Target, the bacterial LexA repressor: MAKVSHSAKAFTPKQGQYLAFIDAYTRVHRRPPAEWEMQRHFGVTPPSVHQMVLTLERAGLIRRQPGSPRSIEVLVPPDQLPVLEIPNQSVKTSVSRY

Starting binder, a 125-residue nanobody: QVQLVESGGGSVQAGGSLRLSCAASGSTSSISSFGWFRQAPGKEREGVAALLVSDGKAYYANSVKGRFTVSLDNAKNTVYLQMNSLKPEDTALYYCAAGVLPRVVTFYPGFYSYWGQGTQVTVSA

The predicted pose of the binder on its target:
């Protein structure tokens, strides 16, 4: 029973930004980011990052090993990822910090 | 290998303008994005403006939006930062950075492969 490629699944603009970050980070550092690096980049709380990771996994957009940091693999082909843009966060989180 | 040399820094009174330049040399065809960062004494380095080379689209930190303009002269491999309506809070060492990741523009310094030495901007009240 052949399934349509995971690359055909839709994702929201925010989900796309996470996927693009994980892909870019992995290309630069030759290993996936930990959740704290995503927390820093997006200017969000640790629970928010973890919930996004679970959402991406449930949607079949990533694969990971629970309990193993830096295990995220993006399942979307790179040519279907959006441009990684600078996050536009609310004023409560500092978005210019890096 | 890419080298970046910033220039155009200096001292100016609040409300004034400065234009920073960043000349890129070497393997410049590999550059996909440019970023301007700044660091004031005792503070963390922060992104100010960035530009994606492929479409020329510019991005700005909220603190400088409307006052600063980043632009690229492809023929000269030189990126500019026009800084208008300068405030004392803009006082910092300004760095140019270049990245090679296709389709990536960011204020995360770790995605930039090349950095300049920095040029000082001082804005007095």

The site combined a helical face of LexA, including Phe21, Ala24, Tyr25 and Val28, with a loop from Leu81 to Ile86. The binder met both mainly through its third variable loop, CDR3, with support from CDR2. Numbering is sequential along each chain and follows no antibody scheme. All structures and outcomes were computed, and none was measured. Each step modified the best design so far, the incumbent, and was compared with it.

Step 1 was V104H+V105M+P109Y, in CDR3. Val104 had packed on target Leu84, Val105 had made a backbone hydrogen bond with it, and Pro109 had no steady contact. The combination was predicted to be highly detrimental to binding. No reliable pose emerged. Valines suit an extended backbone, so replacing them may have disturbed the pairing with the target loop.

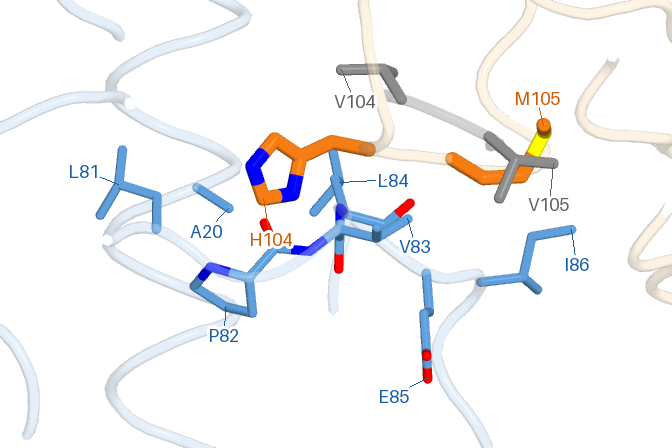
V104H and V105M are overlaid on the earlier pose near target Leu84, with old side chains gray, new ones orange and target residues blue. The close-ups each come from a single predicted structure, whose polar contacts are dashed; the text counts only contacts that most of the models share.

Step 2 was L101R+F111P, in CDR3. Leu101 had rested on target Val28, and Phe111 on target Phe21, Ala24, Tyr25, Val28 and Leu84. The pair severely impaired predicted binding, and the binder could not be placed with confidence. A charge and a small, rigid ring were probably poor substitutes on this nonpolar surface.

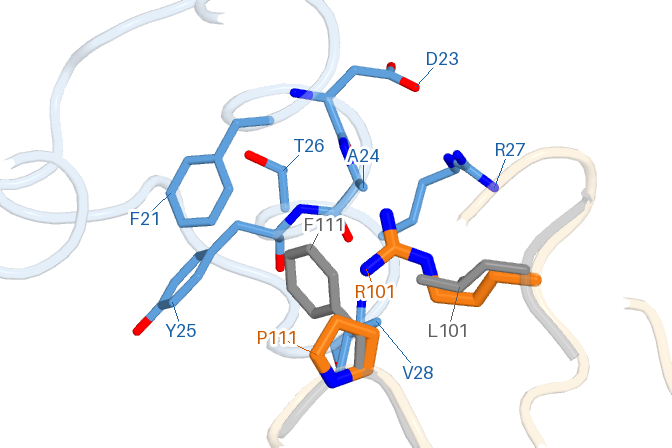
L101R and F111P are overlaid on the earlier pose beside target Phe21, Ala24, Tyr25 and Val28.

Step 3, Y59K+R103G+F111Y, altered Phe111 and two residues facing the target loop. Tyr59, in CDR2, had packed on Glu85 and Ile86. Arg103, in CDR3, had packed on Val83 and hydrogen-bonded to the backbone of Leu81 and Leu84. In the model, the binder became far worse at binding, with no dependable pose. Lost packing, glycine's flexibility or a hydroxyl in the nonpolar patch could each have contributed.

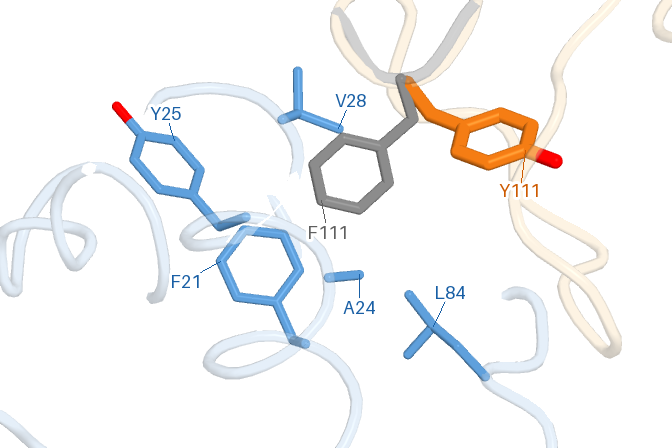
F111Y is overlaid on the earlier pose among target Phe21, Ala24, Tyr25, Val28 and Leu84.

Step 4, L101W+F111W, enlarged the two binder residues that shared target Val28. Predicted binding was much weaker than the incumbent's, and the pose was uncertain. Both side chains remained hydrophobic, so crowding was a plausible cause.

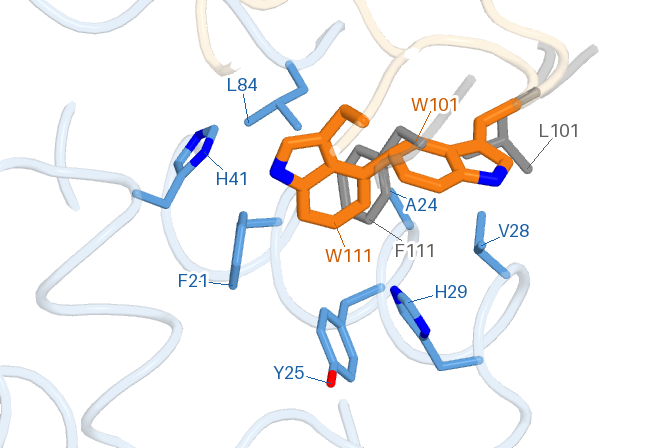
L101W and F111W are shown near target Phe21, Tyr25, Val28 and His29.

Step 5 was D55N+F107Y. Asp55, in CDR2, had no steady contact, and Phe107, in CDR3, had packed on target Ile86. The change was about neutral for predicted binding, so the incumbent stayed. The pose shifted, but Tyr107 still lay against Ile86 and Asn55 made no lasting contact. Retaining the aromatic ring apparently preserved the packing.

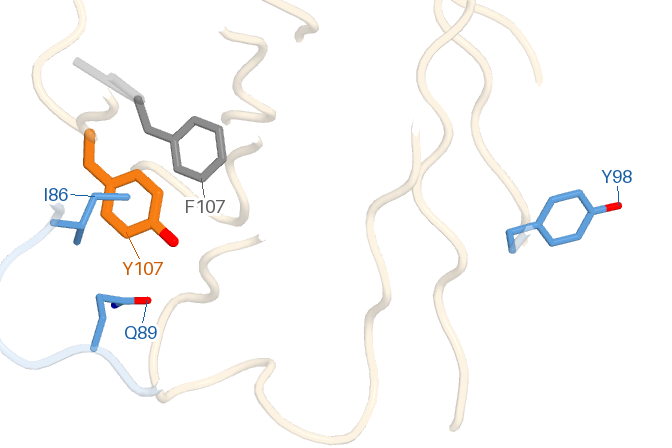
F107Y is shown with target Ile86, Gln89 and Tyr98.

Step 6 was Y108E+F111K, in CDR3. Tyr108 had grazed target Tyr25, His29 and His41, while Phe111 had covered the nonpolar patch. These replacements were predicted to be very detrimental to binding, and no credible pose remained. Burying charges in place of two rings would probably have been costly.

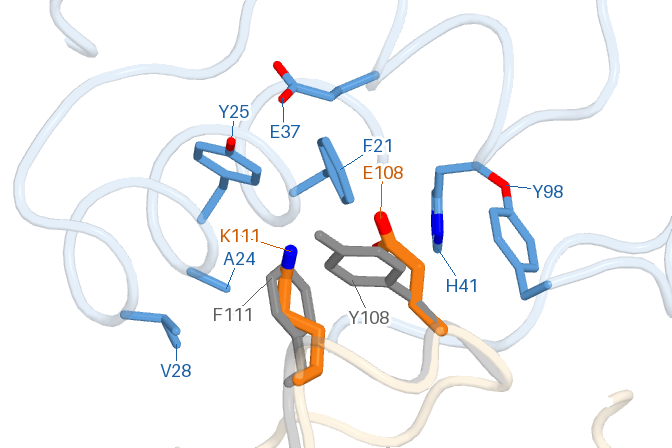
Y108E and F111K are overlaid on the earlier pose near target Phe21, Tyr25, Glu37 and His41.

Step 7 was V104L+T106Y, in CDR3. Val104 had lain against target Leu84, and Thr106 had lightly touched target His41 and Ile86. Together they sharply impaired modelled binding and left the placement unresolved. Both new residues were larger and unbranched at the beta carbon, which may have crowded or loosened this extended segment.

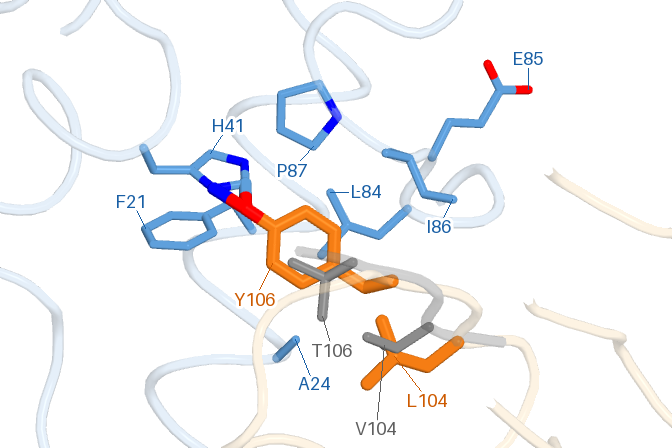
V104L and T106Y are shown near target His41, Leu84 and Ile86.

Step 8, R103V+Y108Q, replaced the arginine that engaged target Leu81, Val83 and Leu84 and the tyrosine that skimmed the helices. The binder appeared far worse at binding in the model, with no trustworthy pose. Valine could not have supplied arginine's side-chain hydrogen bond, although losing the ring at 108 may also have mattered.

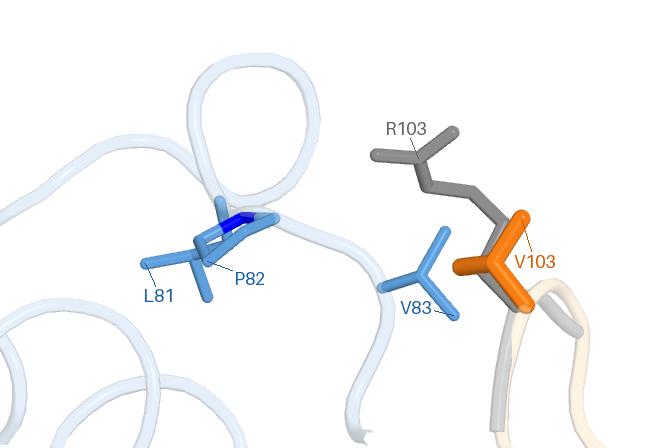
R103V is shown beside target Leu81, Pro82 and Val83.

Step 9 was Y59I+T106R+F111Y. Tyr59 had packed on target Glu85 and Ile86, Thr106 had brushed His41 and Ile86, and Phe111 had sat on the nonpolar patch. Computed binding fell far below the incumbent's, and no convincing pose was found. Added bulk and polarity in CDR3 were possible causes, as was the missing ring at 59.

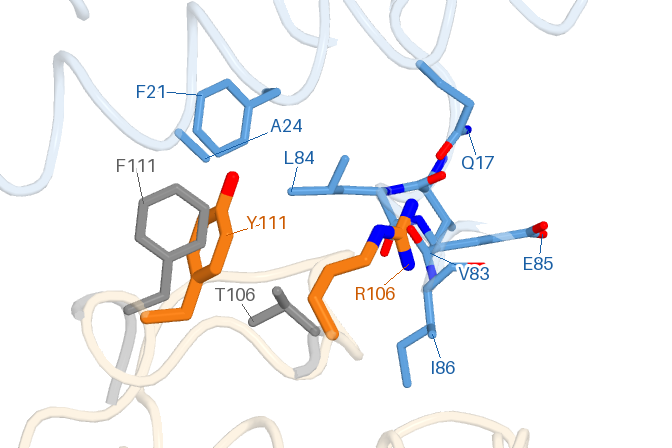
T106R and F111Y are overlaid on the earlier pose near target Phe21, Ala24, Leu84 and Ile86.

Step 10 was A50V+G110H. Ala50, in CDR2, had only just reached target Ile86, and Gly110, in CDR3, had grazed target Val28 and His29. The change hurt predicted binding, and the pose was unreliable. Either position may have lacked room for a larger residue, or the loop may have needed glycine's backbone freedom.

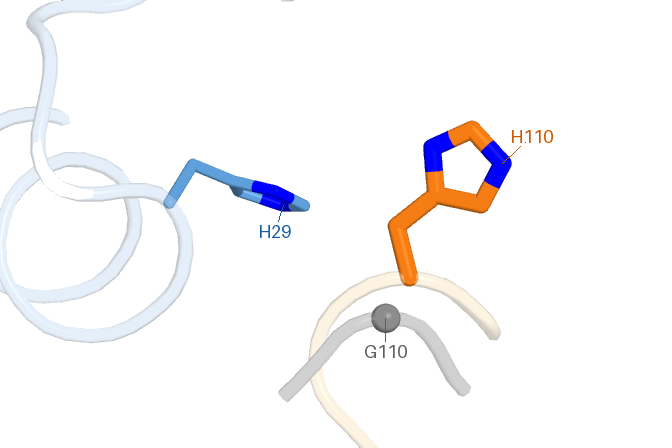
G110H is shown next to target His29.

Step 11 was L52R+D55N, in CDR2. Leu52 had made glancing contact with target Val83, and Asp55 had no steady partner. The pair was predicted to be highly beneficial for binding and became the incumbent. Arg52 packed on Val83, while Asn55 still had no steady contact. Binder Tyr59 gained a hydrogen bond to Glu85, Val105 a backbone hydrogen bond with Ile86, and Tyr108 packing on Tyr25. Arginine's long chain, and a more positive CDR2 near Glu85, may have seated the binder better. Step 5 had included D55N without a gain, making L52R the likelier contributor, though it was never tested alone.

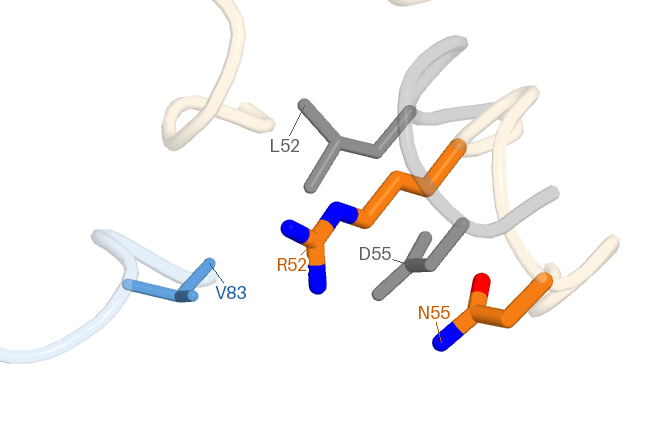
L52R and D55N are shown with target Val83.

Step 12 was F34Y+F107Y+F111L. Phe34, in CDR1, had no steady contact, Phe107 had packed on target Ile86, and Phe111 had spanned the helical patch and Leu84. The set impaired predicted binding, and the pose shifted. Tyr34 made no steady contact, Tyr107 kept Ile86, and Leu111 kept the helix but lost Leu84. Binder Leu101 gained packing on Ala24, and Tyr108 on Phe21 and His41. This apparently did not offset the losses, which included a salt bridge from binder Glu44 to Arg40 and a hydrogen bond from Tyr108 to His29.

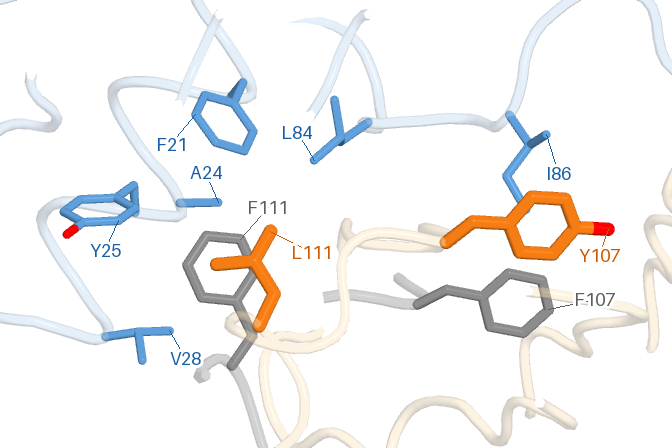
F107Y and F111L are shown with target Phe21, Ala24, Tyr25, Val28, Leu84 and Ile86.

Step 13 applied F107Y+F111L alone, replacing the same rings on target Ile86 and the nonpolar patch. In the model, this left the binder worse at binding, so F34Y was not needed for a decline. Tyr107 held Ile86, while Leu111 again missed Leu84 and Tyr108 lost its bond to His29. Binder Leu101 reached Ala24, Tyr108 reached Phe21, and the Gly110 backbone bonded to His29. Since F107Y had seemed tolerated in step 5, the smaller residue at 111 was the likelier cause.

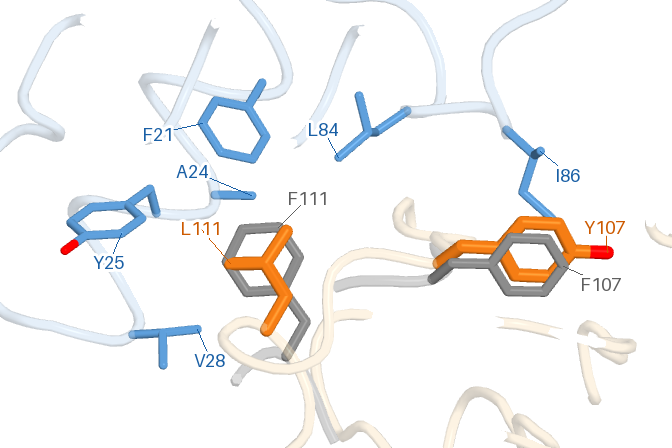
F107Y and F111L are shown against target Ile86 and the patch around Phe21 and Val28.

Step 14 was T106P+F111P, replacing the threonine that grazed target His41 and Ile86 and the ring on the nonpolar patch. Predicted binding was far weaker than the incumbent's, with no secure pose. Proline restricts the backbone and lacks an amide hydrogen, so two of them probably distorted CDR3.

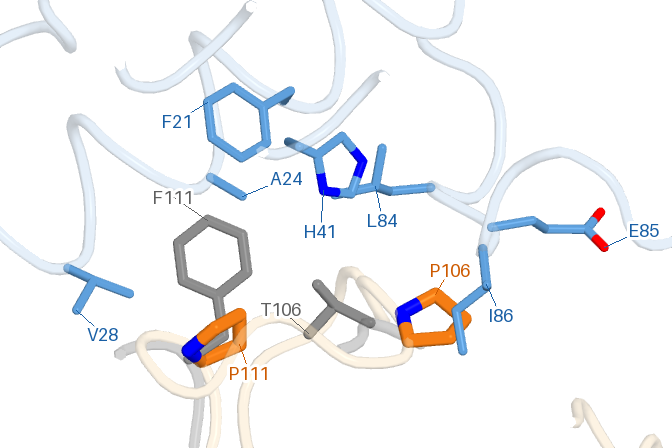
T106P and F111P are overlaid on the earlier pose near target Phe21, Val28, His41 and Ile86.

Step 15 was G99I+F107Y+F111L. Gly99, at the base of CDR3, had no steady contact, and the phenylalanines had packed as before. The change helped predicted binding, and all three replacements were carried forward. Tyr107 and Leu111 made the same contacts as in step 13, and Tyr108 again lost its bond to His29. Binder Leu101 gained packing on Ala24 and Arg27, and Thr106 a hydrogen bond to His41. Only G99I distinguished this variant from step 13, so it accounted for the reversal. Ile99 had no steady target contact and may have acted by stiffening CDR3 or supporting it from within.

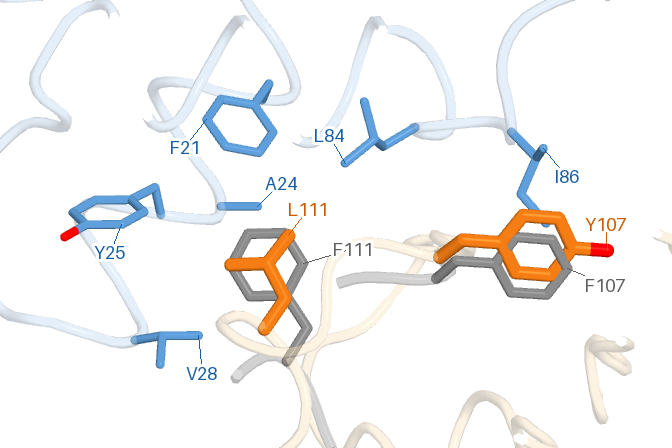
F107Y and F111L are shown near target Phe21, Tyr25, Val28, Leu84 and Ile86.

Step 16 was F34Y+L101V. Phe34 had no steady contact, and Leu101 now rested on target Ala24, Arg27 and Val28. The pair was predicted to be beneficial for binding and became the incumbent. Val101 kept Arg27 and Val28 but gave up Ala24, and Tyr34 made no steady contact. The contacts did not explain the gain, and neither replacement could be credited alone.

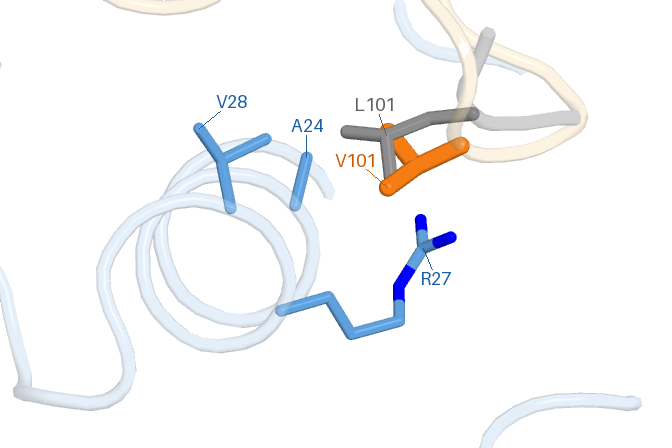
L101V is shown beside target Ala24, Arg27 and Val28.

Step 17, Y59F+T106S, removed a hydroxyl and a methyl group. Tyr59 had hydrogen-bonded to target Glu85 and packed on Glu85, Ile86 and Gln89, while Thr106 had hydrogen-bonded to target His41. The pair greatly impaired predicted binding. Ser106 kept its bond, but Phe59 retained only Ile86, and binder Leu111 lost Val28. Binder Arg52 formed a salt bridge with Glu85 and Val105 packed on it, without making up the deficit. The contacts pointed to the lost tyrosine hydroxyl, although T106S may have contributed.

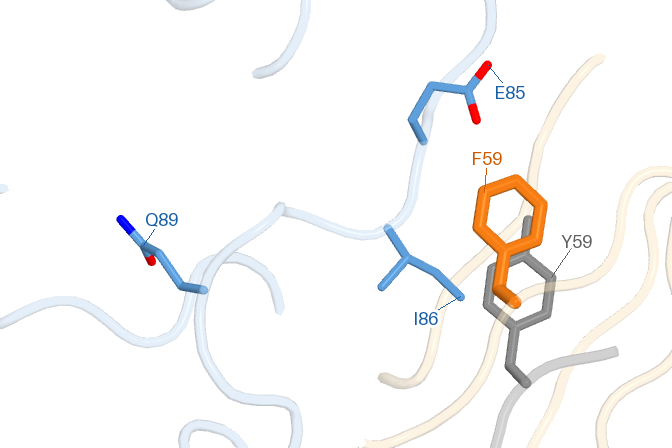
Y59F is shown with target Glu85, Ile86 and Gln89.

The best design was that of step 16, carrying F34Y+L52R+D55N+G99I+L101V+F107Y+F111L. It had a confidently modelled interface and was predicted to bind far better than the starting nanobody.

Its sequence: QVQLVESGGGSVQAGGSLRLSCAASGSTSSISSYGWFRQAPGKEREGVAALRVSNGKAYYANSVKGRFTVSLDNAKNTVYLQMNSLKPEDTALYYCAAIVVPRVVTYYPGLYSYWGQGTQVTVSA

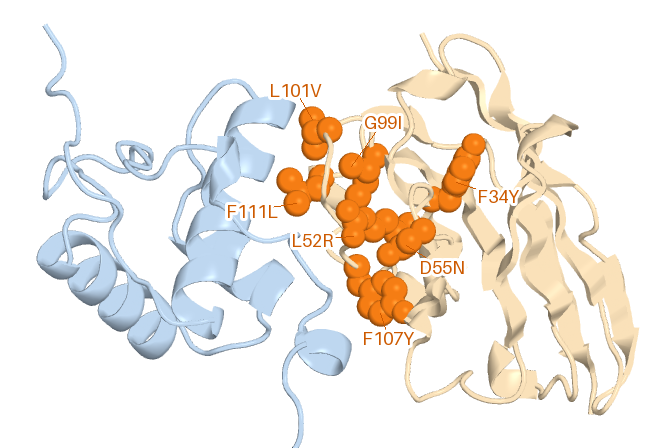
The final complex is shown with the target pale blue, the binder pale orange and side chains that differ from the start as orange spheres.

Along the target loop, the predictions favored an extended CDR3 segment with Arg103, Val104 and Val105 intact, pairing with the backbone at Leu84 and bonding to Leu81. They also favored Arg52 against target Val83, a tyrosine at 59 to hydrogen-bond with Glu85, and an aromatic ring at 107 on Ile86.

On the helices, they favored a compact aliphatic residue at 101 against target Arg27 and Val28, and a nonpolar one at 111 over Phe21, Ala24, Tyr25 and Val28. Phenylalanine served at 111, whereas designs with leucine came out ahead only with isoleucine at 99. In the best model, binder Thr106 bonded to His41, the Gly110 backbone bonded to His29, and Tyr108 packed across Phe21, Tyr25, Glu37, Arg40 and His41.

The predictions disfavored designs with charge or tryptophan at 101 or 111, tyrosine at 111, proline at 106 or 111, larger residues at 104–106 or 110, or loss of Tyr59, Arg103 or Tyr108. These replacements were all tested in combinations, so each individual caution remains an inference.